User: The target is a DUF721 domain-containing protein from Candidatus Kuenenbacteria.

Target sequence: MFFTPINSILNKKFRDSPLAERITASLVCEEFDKIMFAVFGEKIVHKAQAMYLNNSVLTIASLSPIISQEIKLHELELIDKVNRKFQGEIVKRLRLLI

Starting nanobody, numbered sequentially along its chain: QVQLQESGGGLVQAGGSLRLSCAASGSTFGILAMGWYRQAPGKEREQVAGIIGRRLTRYADSVKGRFTISRDNDTVYLQMNSLKPEDTAVYYCAAALEVGEDLSVDYDYWGQGTQVTVSS

Backbone model:
């Protein structure tokens, strides 16, 4: 018996709908927040959050200039980590709201 | 289109607590920010607290340490502790579909309000 990731089950019939885009975007935001926690630690939880994904641009809200600088400095690493989880170039760049 | 319904208002003695709730319904998928405002008679409406996304919170100076905003999906809450007579007002829930580049929020949707009255 093999585990089938939810994305692989949904993608075949779901891929061409606006609902699939919204679900995928929500999952990307959730995974990105976990990646930021893993990279930057607990302090990021109340200072920054992935907000939405649109046209492969992931928008991040940040309440801290220091955290914003750290996110920007690690942009390529963070993008690489999230894209590996989703089997593609689902995120191409980050956009920071400060 | 989004509809907002507040609940939890009422009469409470000074030093007491109330918890306001606001449920959003309709096309709620795109709500990026929610907040609480209040308006006392003869005064301008003022923001009490706001939440951007799920966790990024802001408070008016007059309520910091006493009030806590939180959000669970399409419901926003305001826990109000150590209430003072000055907190007496109609409290309004608000929701926004966009957040500005500078984290400014222009709220598009408003509830009808719930009365909070704090007696001495």
């Amino acid at each position: 018996m093999f585990f089938t990731p939810i994305n692989s089950i949904l993608n075949k019939k779901f891929r061409d709908s606006p609902l699939a885009e919204r679900i995928t975007a929500s999952l990307v935001c959730e995974e990105f927040d976990k990646i930021m926690f893993a990279v930057f630690g607990e302090k990021i939880v109340h200072k920054a959050q992935a907000m939405y994904l649109n046209n492969s641009v992931l928008t991040i809200a940040s309440l801290s200039p220091i955290i914003s600088q750290e996110i920007k400095l690690h942009e390529l690493e963070l993008i690489d980590k999230v894209n590996r989880k989703f089997q593609g170039e689902i995120v191409k760049r980050l956009r920071l709201l400060i | 289109q989004v509809q907002l319904q507040e609940s939890g208002g009422g009469l409470v003695q000074a030093g007491g607590s109330l918890r306001l709730s606001c449920a959003a319904s309709g096309s709620t998928f795109g709500i990026l920010a929610m907040g609480w405002y209040r308006q006392a008679p003869g005064k301008e409406r003022e923001q009490v607290a706001g939440i951007i996304g799920r966790r990024l919170t802001r408070y008016a100076d007059s309520v910091k340490g006493r009030f806590t905003i939180s959000r669970d999906n399409d419901t926003v809450y305001l826990q109000m502790n150590s209430l003072k007579p000055e907190d007496t007002a109609v409290y309004y829930c608000a929701a926004a579909l966009e957040v500005g580049e500078d984290l400014s929020v222009d709220y598009d949707y408003w509830g009808q309000g719930t009365q909070v009255t704090v007696s001495s």

Model: Every structure and binding outcome here is a computed prediction, not a measurement.

User: What do the swaps I52L, G100D and S104T together do to binding?

Model: They sharply weaken predicted binding. In the starting binder, Ile52 in CDR2 rests against target Met51, while in CDR3 Gly100 grazes target Leu97 and Ser104 has no lasting contact. The candidate has no reliable placement on the target. Altered branching beside Met51 or a stiffer CDR3 could be responsible, but the swaps cannot be separated.

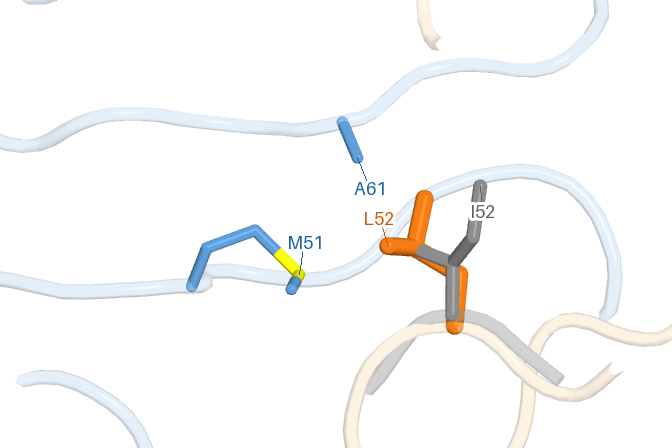
I52L beside target Met51 and Ala61, with the old side chain gray, the new one orange and target residues blue. Dashes in these pictures mark polar contacts in a single prediction; the text goes by what most predictions agree on, which may be fewer bonds.

User: Does a candidate with R54N, R55M and L103H bind more tightly or more loosely than the incumbent starting design?

Model: Far more loosely, by prediction. Binder Arg55 in CDR2 forms a salt bridge with target Asp33 and hydrogen bonds to the target backbone at Val45 and Ala48, which methionine's side chain cannot reproduce. Binder Arg54 bonds to target Gln49 through backbone, and Leu103 in CDR3 covers target Ala61, Leu63, Leu97 and Ile98. No convincing complex remains, plausibly because both polar and hydrophobic contacts suffer.

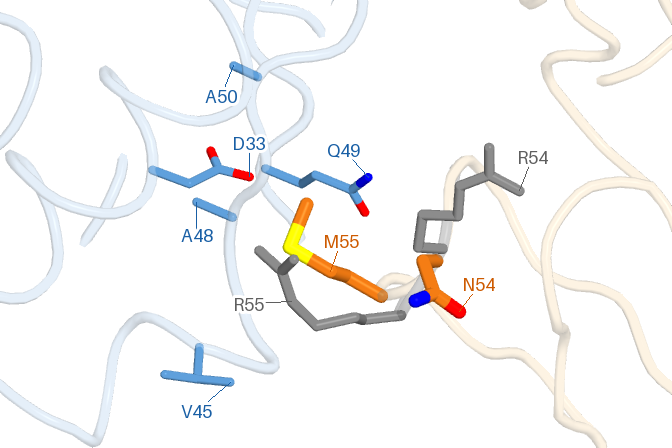
R55M and R54N laid onto the earlier pose, near target Asp33, Val45, Ala48 and Gln49.

User: Does the F29S, L32F and G53Y candidate outperform the incumbent?

Model: No, it is predicted to underperform badly. In the binder's CDR1, Phe29 lies against target Arg22 and Leu32 against target Met51 and Tyr52, while Gly53 in CDR2 skims target Gln49 and Met51. With one ring removed and two added, the candidate finds no dependable fit, and no single swap can be blamed.

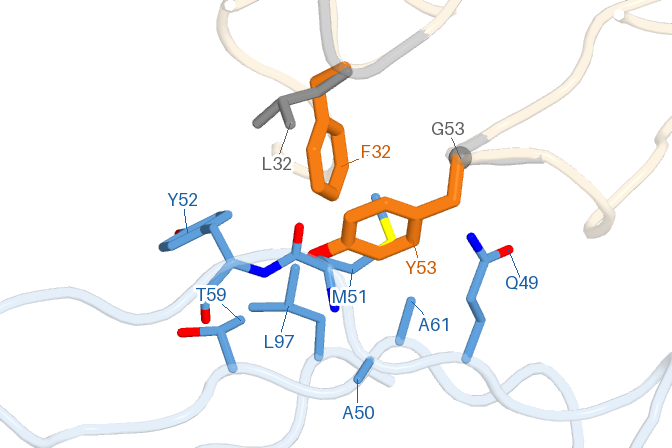
G53Y and L32F laid onto the earlier pose, near target Gln49, Met51 and Tyr52.

User: Is G53L alone harmful or helpful to the complex?

Model: Very harmful, as modelled. Binder Gly53 only brushes target Gln49 and Met51, yet leucine leaves the binding mode unresolved. Such faint contacts do not explain so large a loss.

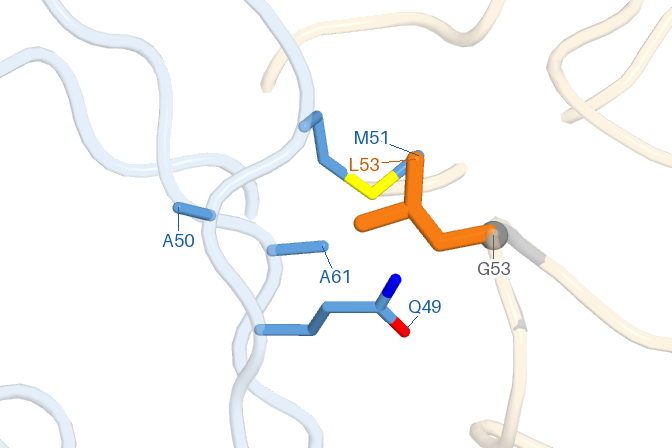
G53L laid onto the earlier pose, near target Gln49, Ala50 and Met51.

User: I only have budget for improvements. Does L32N with R54S and G100K qualify?

Model: It qualifies; predicted binding goes up. Binder Asn32 keeps leucine's contacts with target Met51 and Tyr52, and Lys100, like glycine, hardly reaches target Leu97. Binder Ser54 retains the backbone hydrogen bond to target Gln49 and adds further hydrogen bonding to it, while neighbouring Arg55 now leans on target Val45. A short hydroxyl side chain may suit the glutamine's amide, though its effect is not isolated. All three swaps enter the new incumbent.

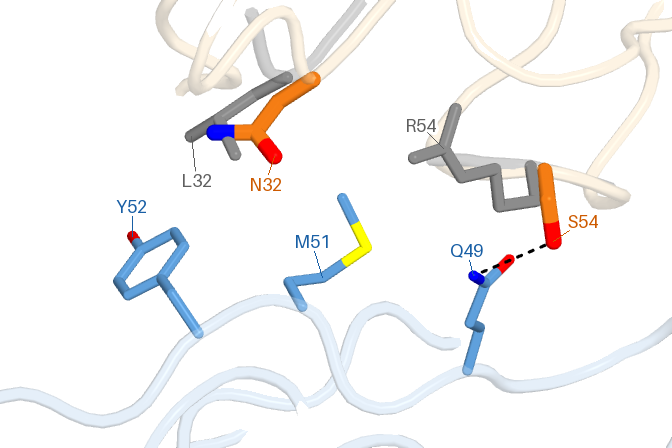
L32N and R54S with target Gln49, Met51 and Tyr52.

User: What does G53A do to the incumbent's binding?

Model: It greatly weakens computed binding. Adding just a methyl group where the binder skims target Gln49 and Met51 leaves no trustworthy docked structure. Glycine allows unusual backbone angles, so the swap may alter the loop's shape, but the contacts cannot confirm that.

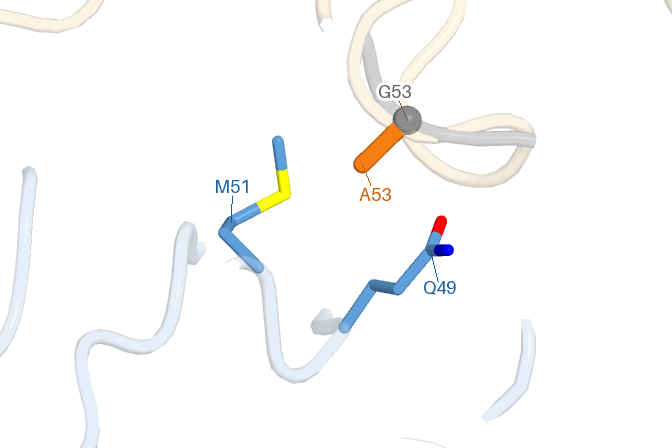
G53A laid onto the earlier pose, beside target Gln49 and Met51.

User: With G53D, K100D and L103I, is binding tighter or looser than the incumbent's?

Model: Much looser, in the prediction. Binder Gly53 and Lys100 make only glancing contacts, whereas Leu103 sits on the hydrophobic patch of target Ala61, Leu63, Leu97 and Ile98. The candidate cannot be placed with any certainty. Added negative charge or isoleucine's different shape may contribute, and other swaps at position 53 have already failed alone.

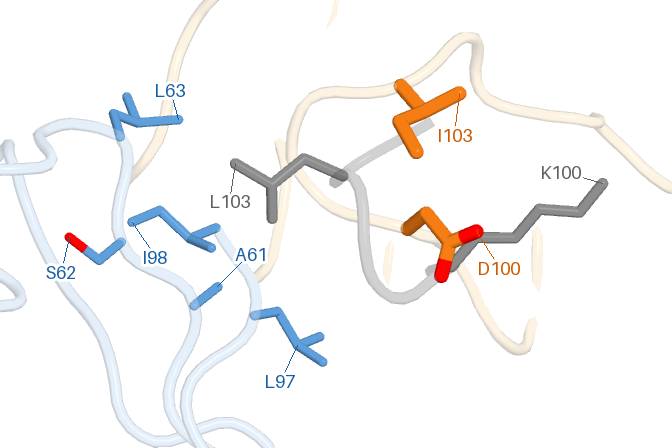
L103I and K100D laid onto the earlier pose, near target Ala61, Leu63, Leu97 and Ile98.

User: Does G53V with R55T and R58I outperform the incumbent?

Model: No, it is expected to fall far short. Threonine is too short and lacks the charge to replace binder Arg55 in its salt bridge with target Asp33. The candidate also alters the sensitive Gly53 and replaces Arg58, a CDR2 residue just within reach of target Leu63. No credible complex emerges, so each swap's share is unknown.

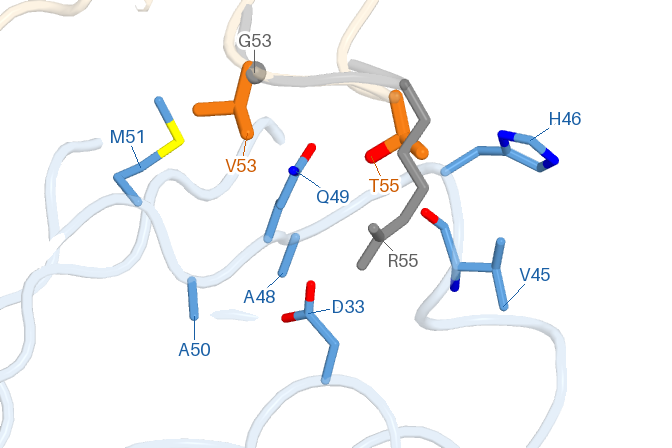
R55T and G53V laid onto the earlier pose, near target Asp33, Val45, Gln49 and Met51.

User: Are S54G, L56F and L103Y harmful or helpful together?

Model: Strongly harmful, by prediction. Binder Leu56 in CDR2 nestles among target His46, Lys47, Ala48, Gln49, Ala61 and Leu63, and binder Leu103 shares the last two. Aromatic rings may fit poorly there, while glycine removes binder Ser54's hydroxyl beside target Gln49. The candidate has no settled orientation in which to check either idea.

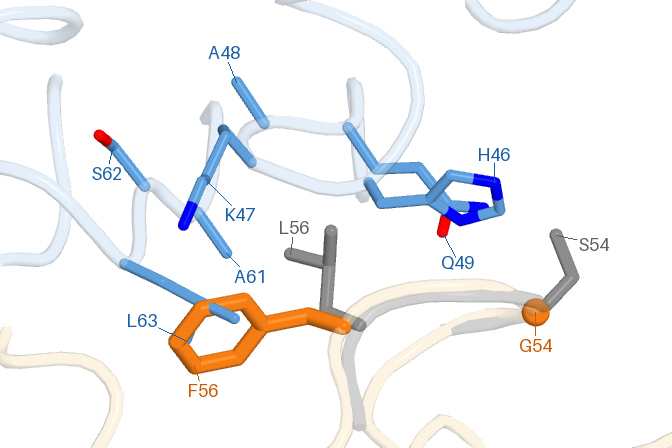
L56F and S54G laid onto the earlier pose, near target His46, Lys47, Gln49 and Leu63.

User: Does D102T qualify as an improvement in binding?

Model: It does; modelled binding rises. Binder Asp102 in CDR3 merely grazes target Ile98. Thr102 fits against target Ala61, Ser62 and Leu97, hydrogen bonds to Ser62's backbone and pairs backbone to backbone with Ile98. Its methyl and hydroxyl probably suit this largely nonpolar surface better than a carboxylate.

Elsewhere, binder Arg58 settles onto target Leu63. In exchange, binder Glu101 gives up its salt bridge with target Arg95 and its backbone bond with Ile98, and binder Leu103 leaves target Ala61. D102T is carried forward.

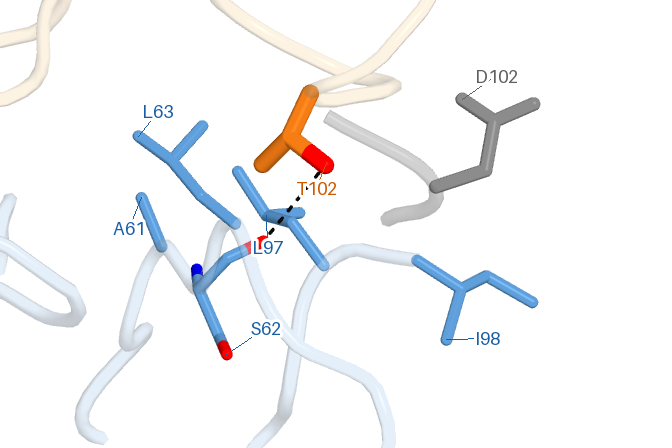
D102T with the old binder laid onto the new pose, near target Ala61, Ser62, Leu97 and Ile98.

User: What does T102F do to binding?

Model: It weakens predicted binding severely. Binder Phe102 contacts target Ser62, Leu63 and Ile98, but threonine's hydrogen bonds and its packing against target Ala61 and Leu97 are gone. Binder Arg58 also comes away from Leu63. The bulky ring may keep the loop from seating well.

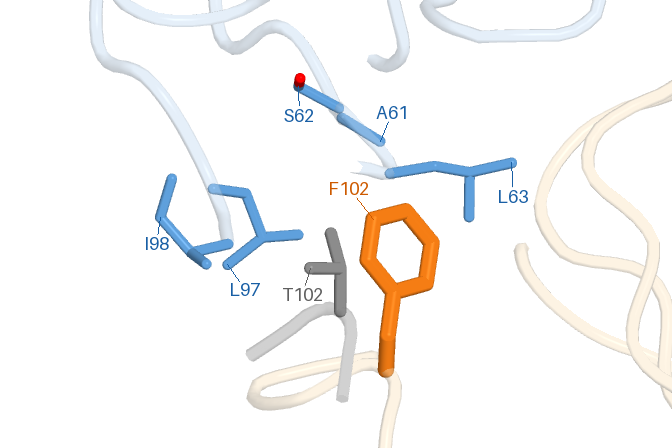
T102F among target Ala61, Ser62, Leu63, Leu97 and Ile98.

User: Does the G53T candidate hold the target more tightly or more loosely than the incumbent?

Model: Far more loosely, as computed. Like alanine and leucine, threonine in place of binder Gly53 yields no well-defined complex. Glycine's light touch on target Gln49 and Met51 again offers no explanation.

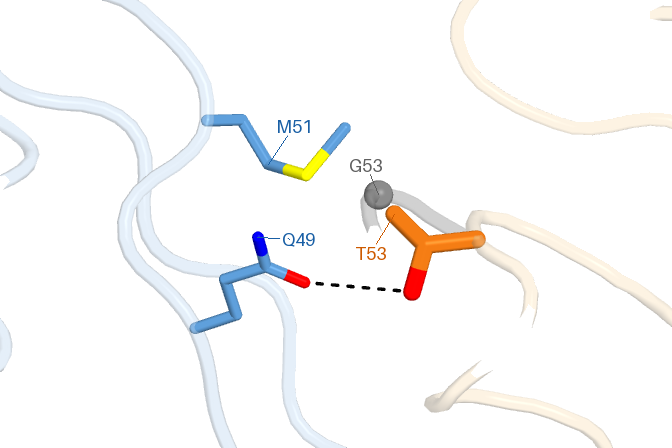
G53T beside target Gln49 and Met51.

User: Does the combination of R58Y, T102H and L103K outperform the incumbent?

Model: No, its predicted binding is much poorer. Binder Tyr58 only skims target Leu63, where arginine sits closely. Binder His102 trades threonine's packing and hydrogen bonds for a faint contact with target Ile98, and Lys103 brushes Ile98 much as Leu103 does in this incumbent. The result fits the idea that rings are unwelcome at 102, though the other swaps may contribute.

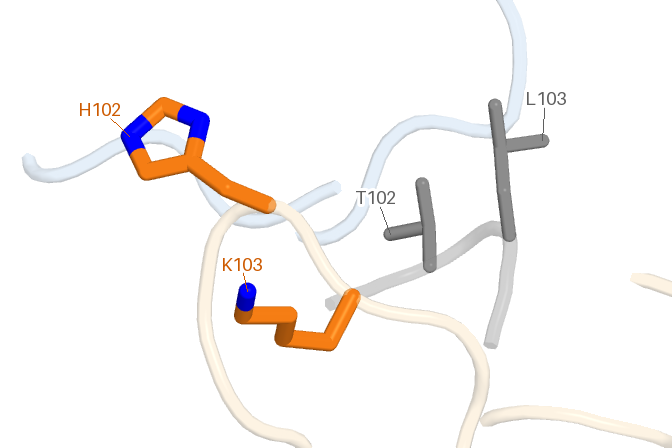
T102H and L103K with the old binder laid onto the new pose, and no target residue close enough to draw.

User: Is R58K harmful or helpful?

Model: Neither; it is predicted to be roughly neutral. Binder Lys58 lies against target Leu63 as arginine does, suggesting that either side chain's hydrocarbon stretch can supply this contact. The incumbent keeps Arg58.

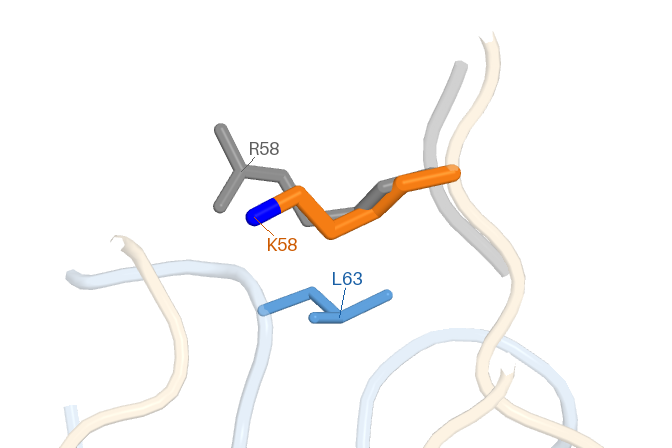
R58K beside target Leu63.

User: If only stronger binding counts, does F29Y with G53K and T102N make the cut?

Model: It does; computed binding improves. Binder Tyr29 preserves phenylalanine's contact with target Arg22. Binder Lys53 lies along target Gln49 and Met51, which glycine scarcely reaches, and hydrogen bonds to Met51's backbone. Binder Asn102 loses threonine's contacts apart from a brush with target Ile98, but Glu101 regains its salt bridge with target Arg95 and its backbone bond with Ile98. Binder Arg55 and Arg58 lose their packing against target Val45 and Leu63, respectively.

So position 53 can accept a side chain. Lysine's flexible stem and terminal hydrogen bond donor may offer what the earlier replacements lack, although the accompanying swaps could be what permits it. All three join the incumbent.

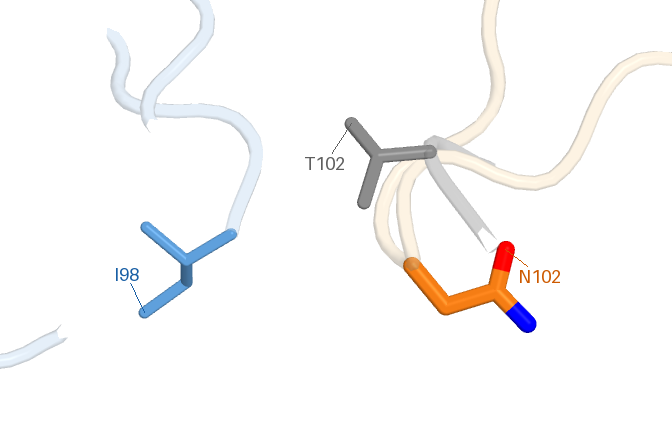
T102N with the old binder laid onto the new pose, beside target Ile98.

User: What does L56S do to binding?

Model: It is expected to weaken binding drastically. Binder Leu56 spans from the target's His46 to Gln49 stretch across to Ala61 and Leu63, and with serine no reliable arrangement appears. A small polar side chain probably leaves that space unfilled.

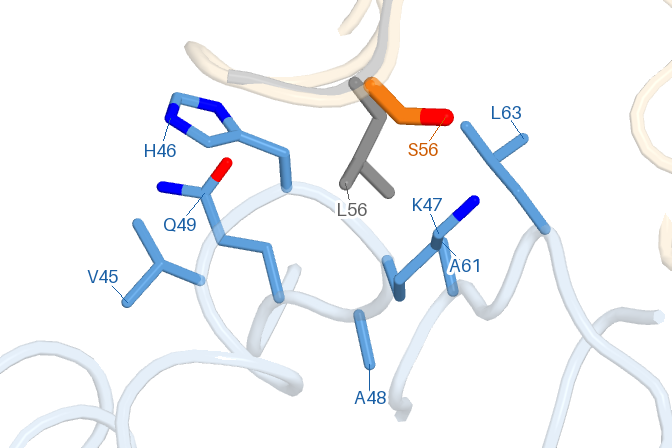
L56S laid onto the earlier pose, near target His46, Lys47, Gln49, Ala61 and Leu63.

User: Do K53L, S54L and E101Y make binding tighter or looser than the incumbent's?

Model: Much looser, according to the prediction. Leucine side chains cannot hydrogen bond as binder Lys53 and Ser54 do with target Met51 and Gln49, and tyrosine lacks binder Glu101's charge for target Arg95. The candidate has no clear bound position, plausibly because these polar links disappear together. The incumbent stays.

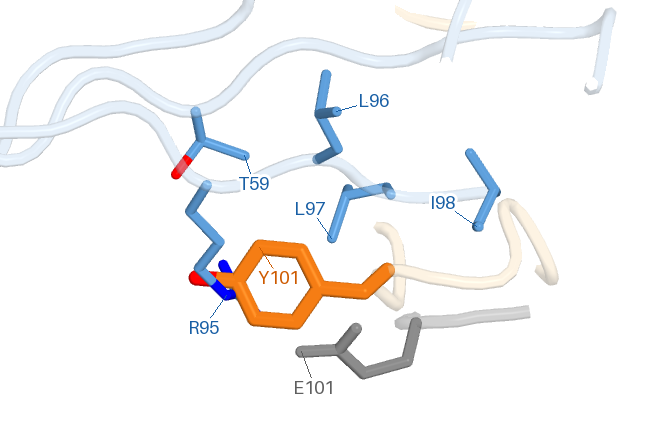
E101Y laid onto the earlier pose, near target Arg95, Leu97 and Ile98.

User: Which design is best overall, and what does this target want from a binder?

Model: The best carries F29Y, L32N, G53K, R54S, G100K and D102N relative to the start. It is predicted to bind far better, with a confidently modelled interface.

Its sequence is: QVQLQESGGGLVQAGGSLRLSCAASGSTYGINAMGWYRQAPGKEREQVAGIIKSRLTRYADSVKGRFTISRDNDTVYLQMNSLKPEDTAVYYCAAALEVKENLSVDYDYWGQGTQVTVSS

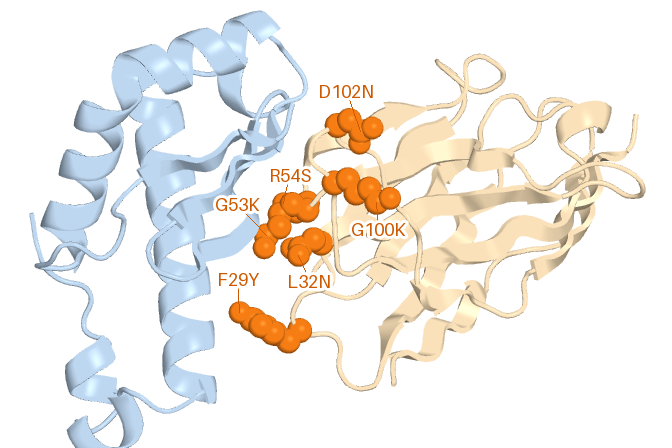
The whole final complex, with the target pale blue, the binder pale orange and side chains that differ from the start as orange spheres.

The predictions favor a CDR2 that closely engages target Gln49 and Met51. That means binder Ile52 against Met51, a long hydrogen bond donor such as Lys53, a small polar Ser54, a positive Arg55 for target Asp33 and a medium-sized hydrophobic Leu56. Of these choices, Leu56 has the most direct support, since the others rest on contacts and grouped swaps.

In CDR3, they favor aliphatic Val99 and Leu103 around target Leu97, an acidic Glu101 facing target Arg95, and a compact, neutral polar residue at 102. In CDR1, the best design has an aromatic residue at 29 against target Arg22 and Asn32 against target Met51. Binder position 58 accepts arginine or lysine.

The predictions disfavor serine at binder position 56, phenylalanine at 102, and alanine, leucine or threonine at 53, each damaging alone. Replacing Arg55, Glu101 or Leu103 also looks risky, though that evidence comes only from combined swaps.